Nanobody design against energy transducer TonB

The target was the energy transducer TonB from Paracoccaceae, possibly a single domain of it.

Target sequence: MGSASTDAMSSVIELRAHMRPDGGVERVEMLSANGPSEAGNRTAYETARRAVMRCAQNGALPADKYEQWQQIDMTFDYNAMRLR

Starting nanobody, numbered sequentially along the chain: QVQLVESGGGLVQAGGSLRLSCAASGSSFRDNNMGWYRQAPGKERELVAAILIGSLRIYADSVKGRFTISRDNAKNTVYLQMNSLKPEDTAVYYCNFRKDTGGGPLGDDDEYWGKGTPVTVSS

A model of the two together, with the target as the first chain:
């Protein structure tokens, strides 16, 4: 029986960050998730959302052209992280 | 101090493939933000693909489904696999590295660029 954390390791999540004009993130929408359980997909999404917010806070998102980058679609894959 | 070395560019026919490599050196590495930008003559430099903290990946709409960014942390190398190349992909491709300093003070020298590797796609 896998935990939500263990199941999240198998999830690939597609996300959409909705950007503010100042380069911050208004919200993060989950577009799709493909993991083995809903709880695992939820855990993976929350991890990905926190990573998006951290990237935005550090200026790593391409926010310098708001009209071009009002929405940023991203892929999060836990297994890519575990490959070191 | 980070040094970035790109390779893999060149001349290729439309429909072909190339793999760009960017090896980063000069300090111990964490899972940092790396990406590829390109600039065609007379155009602004544009983001092509990025791989960010937490394994987040971003692609420009014009390359989705054709290009894949990946990273080998053991080799401190990021790759851009470019398939189904089109003449409009012709540009100089630049590797970018942005160090995550965790609360960035005024030190905005955390961004590094490679010299660029030219890619020409002929029809």

All structures and changes in binding described here were predicted, not measured.

1. The binder carrying I53W and R98Y was predicted to lose much of its affinity relative to the starting design, which remained the baseline, the best design so far. In the baseline, I53 in CDR2 lay against target C55, while R98 in CDR3 hydrogen-bonded to the backbone of target G59 and touched target A60. With two aromatic replacements, no reliable pose emerged, and neither mutation could be blamed alone.

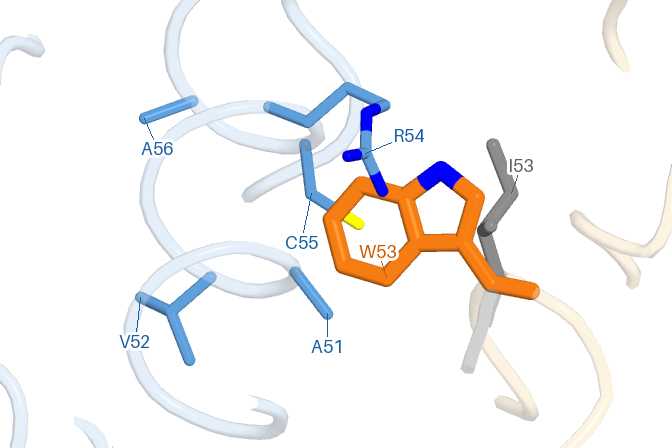
I53W overlaid on the baseline pose near target A51, R54 and C55, with the old side chain gray, the new one orange and target residues blue. Only one of the repeated predictions is pictured each time, with dashes for its possible hydrogen bonds; only those that persist from model to model count as bonds in the text.

2. With G54F, S55G, R57I and R98A, predicted binding stayed put, and the baseline was kept. In CDR2, F54 reached target A51, R54 and C55, where glycine had offered almost no contact. G55 traded serine's contacts with target A80 and M81 for a backbone hydrogen bond to target D77, and I57 preserved the backbone bond to target T75. A98 made no lasting contact. Gains and losses may have cancelled.

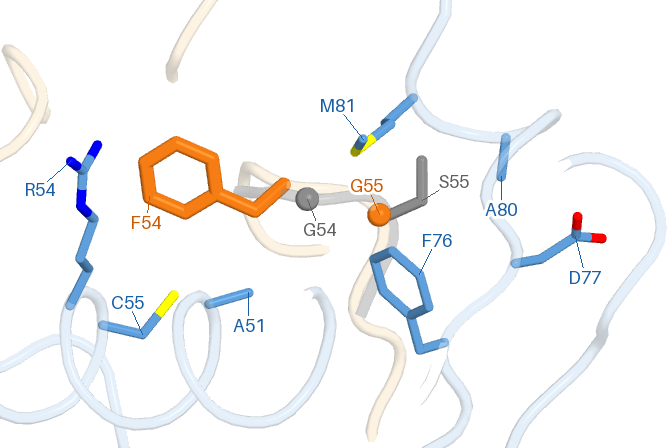
S55G and G54F beside target A51, R54, C55, D77, A80 and M81.

3. The modelled grip of the R98F variant loosened sharply, and the mutation was dropped. Arginine's bond to target G59 gave way to a complex that could not be placed with confidence. Since alanine had been tolerated here in candidate 2, the rigid ring was a likelier cause than the missing bond.

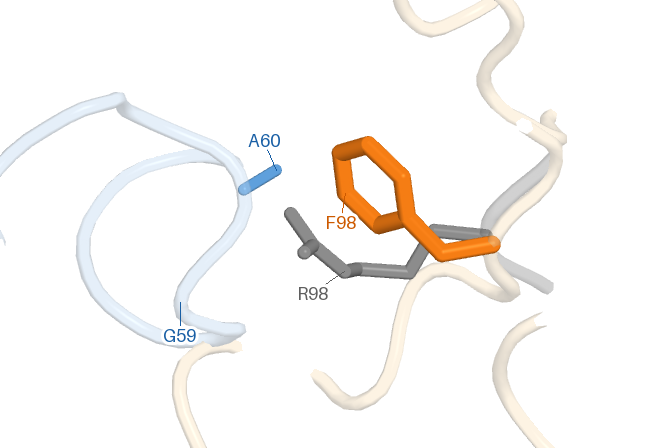
R98F overlaid on the baseline pose beside target G59 and A60.

4. Introduced together, L52F, G54S, L56P and R57N were a large predicted setback, and none was kept. No dependable pose was found. Binder L52 had touched target C55, and L56 had nestled among target A51, V52, M74 and F76. Proline may have distorted the backbone next to binder residue 57 and its bond to target T75, although the four mutations could not be separated.

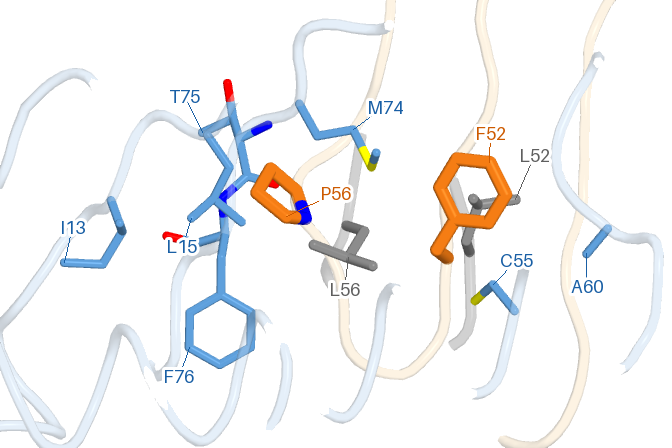
L56P and L52F overlaid on the baseline pose near target C55, M74, T75 and F76.

5. The complex bearing S55R was predicted to be far looser than the baseline, which stood. Serine had rested on target A80 and M81 and hydrogen-bonded to the M81 backbone, whereas arginine yielded no trustworthy pose. A long, charged side chain probably suited this nonpolar patch poorly.

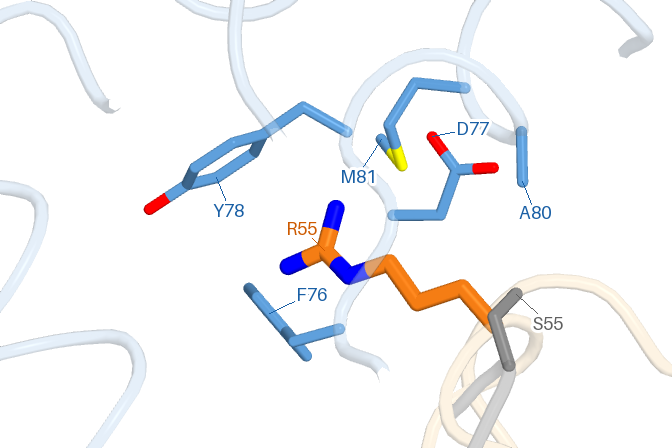
S55R near target F76, D77, A80 and M81.

6. The variant with L56F and R57K lost a great deal of predicted affinity and was set aside. Its pose was uncertain. Because binder R57 had bonded to target T75 through its backbone, which lysine shares, suspicion fell on phenylalanine crowding the leucine's hydrophobic site around target V52 and M74. Neither mutation was tested alone.

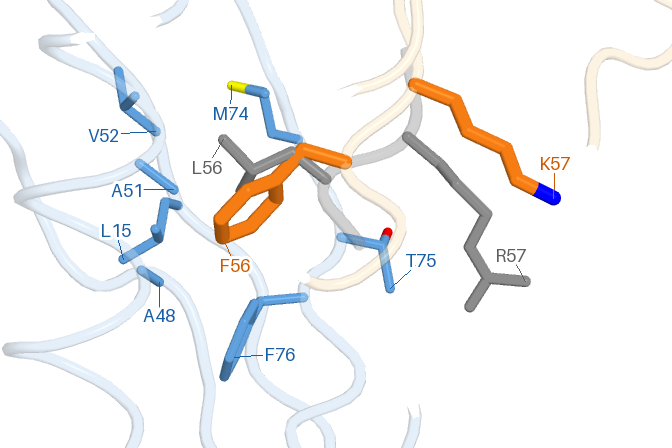
L56F and R57K near target A51, V52, M74, T75 and F76.

7. With D31L, L52A, S55F and R57K, predicted binding went down, leaving the baseline unchanged. No reliable pose was obtained. D31 in CDR1 had made no steady contact, but alanine shortened the side chain that met target C55, and phenylalanine removed the serine beside target M81. Either change could have contributed.

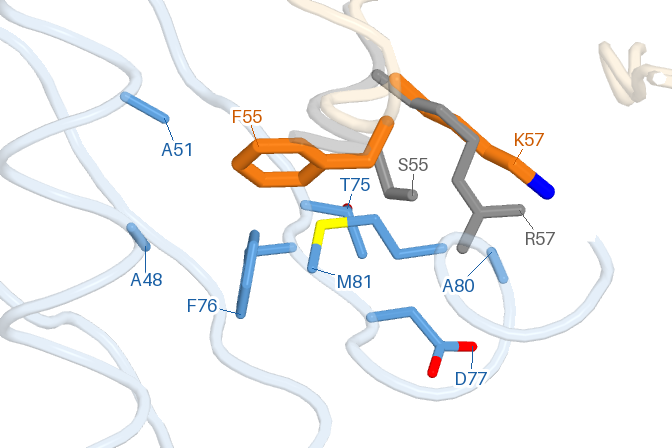
S55F and R57K overlaid on the baseline pose near target T75, F76, A80 and M81.

8. The modelled grip of the variant with R57I and G102K tightened, and it became the baseline. I57 retained the backbone bond to target T75, and binder S55 gained one to target D77. Isoleucine favors an extended backbone and may have steadied this strand-like pairing. K102 in CDR3, replacing a glycine without steady contacts, put a positive charge near target R54, which hardly explained a gain. Credit could go only to the pair.

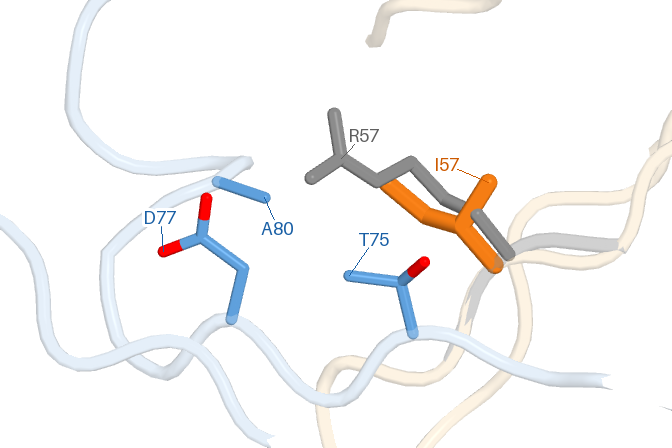
R57I beside target T75, D77 and A80.

9. The combination of L56Q, I57H, R98H and G103Y was a severe setback for predicted binding and was discarded. The binder had no well-defined pose. Glutamine put a polar group where leucine had met target A51, V52 and F76, and tyrosine replaced a CDR3 glycine whose backbone bonded to target N58. The histidines at 57 and 98, which faced target T75 and G59, were further possible causes.

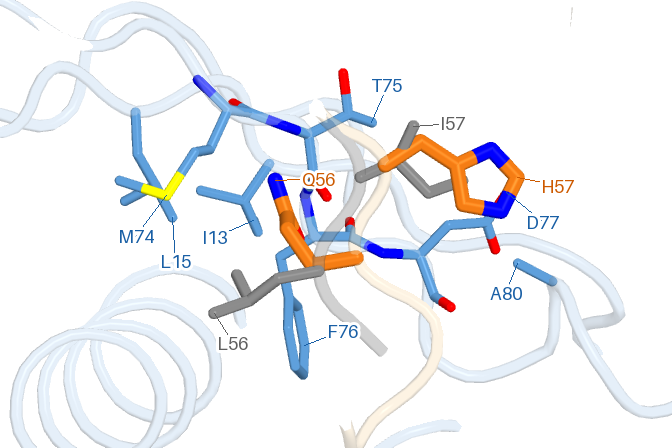
L56Q and I57H overlaid on the baseline pose near target M74, T75, F76 and D77.

10. The complex bearing L56Y and D100T was computed to be much looser, so the baseline stayed. Again no pose was dependable. Binder D100 had formed a salt bridge with target R54 and a hydrogen bond with target N58, and threonine lacked the charge for that bridge. Tyrosine may also have overfilled the leucine's site beside target V52 and F76.

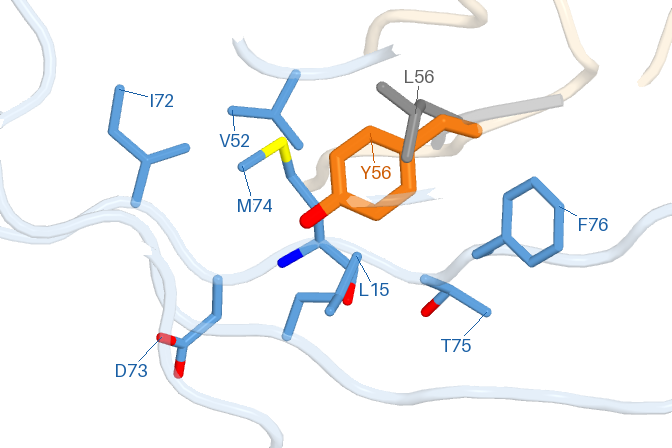
L56Y overlaid on the baseline pose near target V52, M74 and F76.

11. The G54W variant gained a great deal of predicted affinity and became the baseline. Glycine had only grazed target A51 and F76, whereas tryptophan spread across target T47, A51, M81 and R84. Binder S55 lost its contacts with target F76 and D77, and binder R98 lost its bond to target G59. Covering this open surface with a broad ring apparently outweighed those losses.

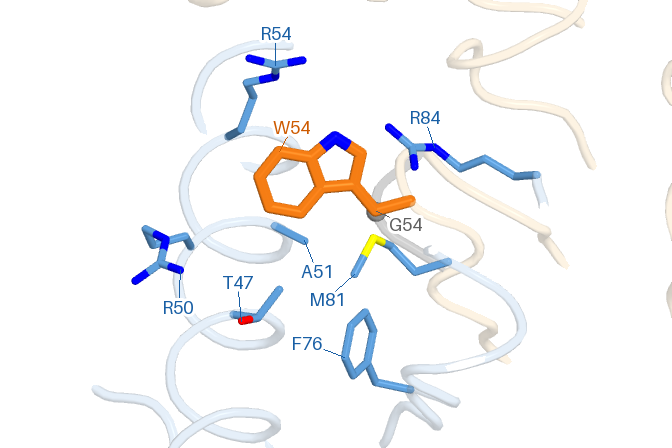
G54W among target T47, A51, M81 and R84.

12. With I53Y, S55H, G104R and D109G, predicted binding went up, and all four were carried into the new baseline. Y53 lay on target A51 and R54 instead of R54 and C55, and H55 touched target M81 as well as A80. Binder I58 picked up target P62, and the like-charge encounter between binder K102 and target R54 disappeared. In CDR3, R104 only brushed target N58, and position 109 still had no steady contact. The CDR2 rings were plausible contributors, but neither was isolated.

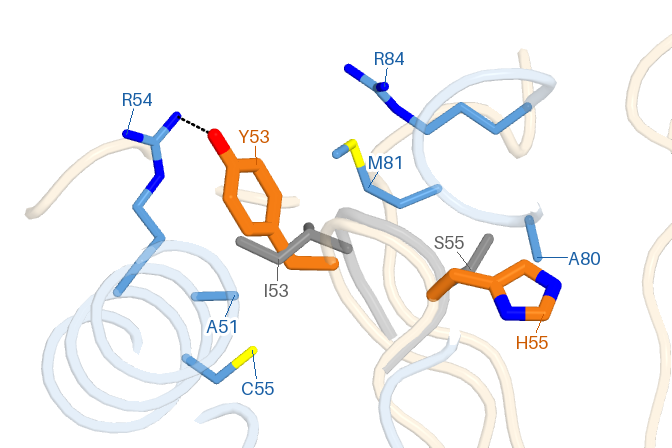
I53Y and S55H near target A51, R54, A80 and M81.

13. The modelled grip of the variant with L52I, D100K, G103N and R104S loosened greatly, and it was dropped. No credible pose remained. Lysine reversed the charge that had paired with target R54, making repulsion a likely cause. Reshaping binder L52 against target C55, or replacing binder G103 at target N58, could have added to the cost.

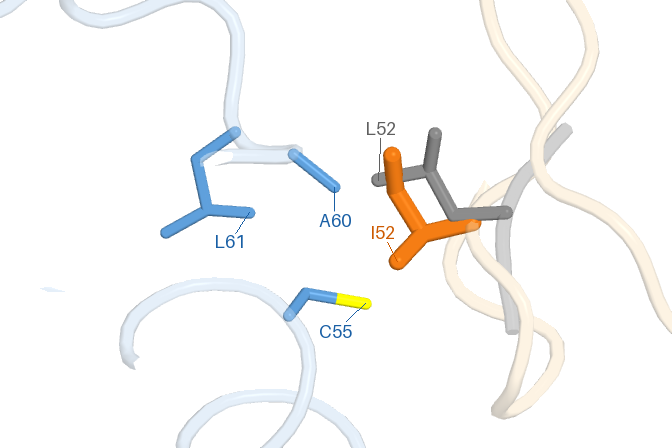
L52I overlaid on the baseline pose beside target C55, A60 and L61.

14. Together, Y53I, W54F, I58F and K102G were a setback for predicted binding and were not kept. Binder F54 held target A51 and M81 but no longer reached T47 or R84, and I53 slipped from target A51 back to C55. G102 lost lysine's packing on target R54 and its backbone bond to target N58. F58 added target L61 and W69 to isoleucine's contacts, and a few contacts appeared elsewhere, but these evidently did not compensate.

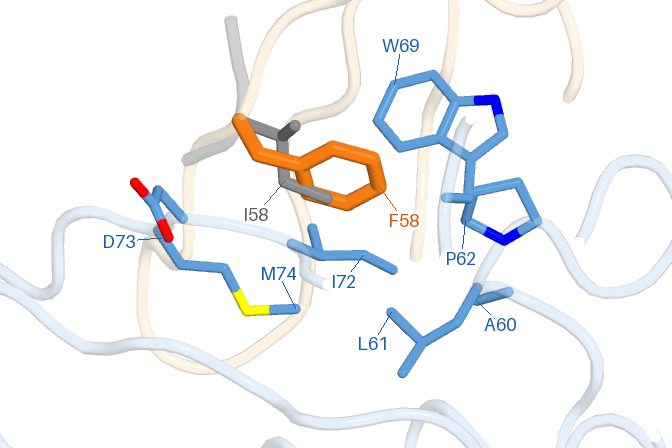
I58F among target L61, P62, W69, I72 and M74.

15. The complex bearing D31R was predicted to be far looser, and the baseline held. Binder D31 had by now formed a salt bridge with target R84. Arginine scarcely touched that residue, and binder Y53 also lost target A51. Replacing an attractive charge pair with two positive charges probably explained the loss, so a position idle in the starting design had come to matter.

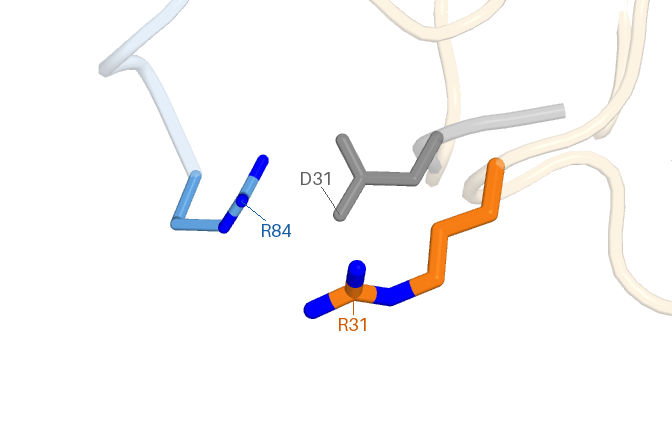
D31R and target R84.

16. The variant with L52F, I58M, T101R and K102N lost predicted affinity and was set aside. Binder F52 extended from target C55 to A60 and L61, while M58 exchanged target M74 for W69. In CDR3, R101 lost threonine's hydrogen bond to target N58, and N102 bonded to target R54 in place of lysine's contacts with R54 and N58. Binder R104 gained a backbone bond to target N58. These mixed changes did not single out a cause.

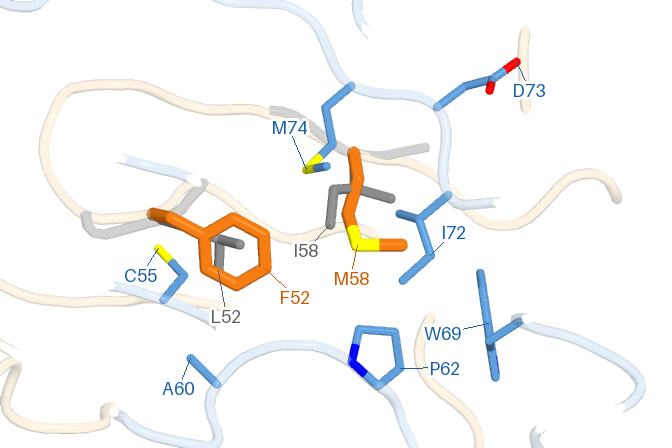
I58M and L52F near target C55, A60, P62, W69, I72 and M74.

17. With D31K, D100N, T101S and G103W, predicted binding fell steeply, and none was retained. The pose became unreliable. The binder had given up both aspartates that paired with target R84 and R54, and had altered two more residues that bonded to target N58. The charge reversal at 31 echoed candidate 15, although the other mutations may have contributed.

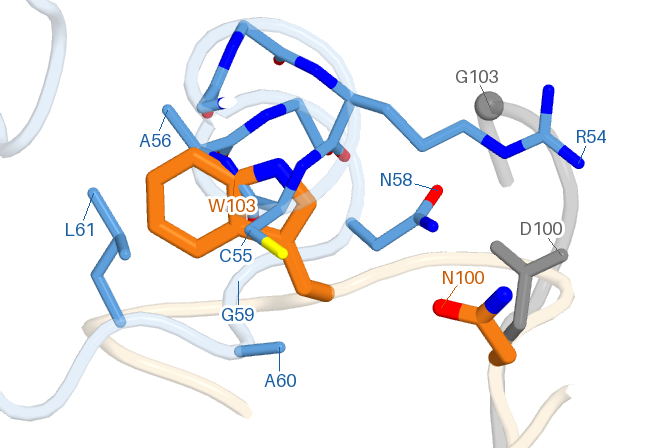
G103W and D100N overlaid on the baseline pose near target R54, Q57, N58 and G59.

18. The modelled grip of the I57T variant loosened markedly, and the baseline was kept. Threonine preserved the backbone bond to target T75. Elsewhere, binder R98 regained its bond to target G59, and binder K102 again came near the like charge of target R54. These small shifts did not account for so large a loss.

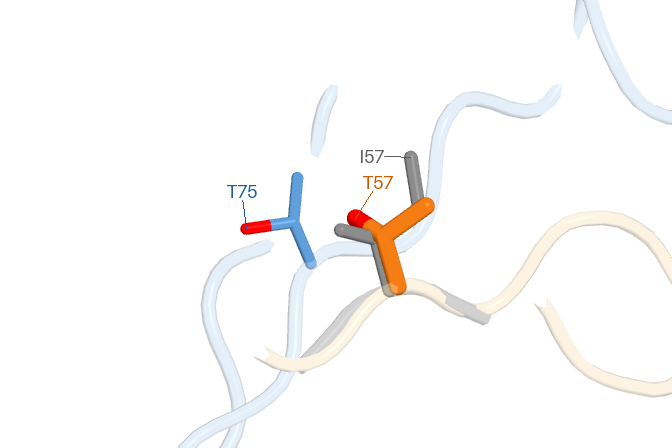
I57T beside target T75.

The best design overall was candidate 12, which carried I53Y, G54W, S55H, R57I, G102K, G104R and D109G. It had a confidently modelled interface and was predicted to bind far better than the starting nanobody.

Final sequence: QVQLVESGGGLVQAGGSLRLSCAASGSSFRDNNMGWYRQAPGKERELVAAILYWHLIIYADSVKGRFTISRDNAKNTVYLQMNSLKPEDTAVYYCNFRKDTKGRPLGDGDEYWGKGTPVTVSS

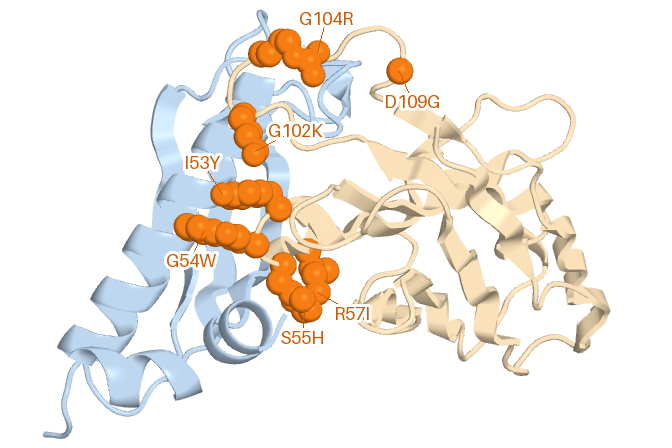
The whole final complex, with the target pale blue, the binder pale orange and side chains differing from the start shown as orange spheres.

For this target, the predictions favored a largely hydrophobic CDR2. The clearest preference was tryptophan at binder position 54, covering target T47, A51, M81 and R84. Tyrosine at 53 and histidine at 55 fitted on either side, though they were supported only as part of a group. Leucine at 56 sat among target A51, V52, M74 and F76, and every candidate replacing it fared much worse, always with other mutations present. Isoleucine was preferred to threonine at 57, whose backbone paired with target T75. Binder L52 met target C55, while binder I58 and framework L47 covered the patch formed by target P62, W69, I72 and M74.

Around this core, the predictions favored acidic residues facing the target's positive charges: binder D31 with target R84 and, on less direct evidence, binder D100 with target R54. Framework E44 also paired with target K65 but was never varied. In CDR3, D100, T101 and the backbones of K102 and G103 hydrogen-bonded to target N58.

The predictions argued most directly against arginine at binder position 31 or 55, threonine at 57 and phenylalanine at 98, each tested alone. Combined mutations also cautioned against replacing binder L56 or removing the charge of binder D100.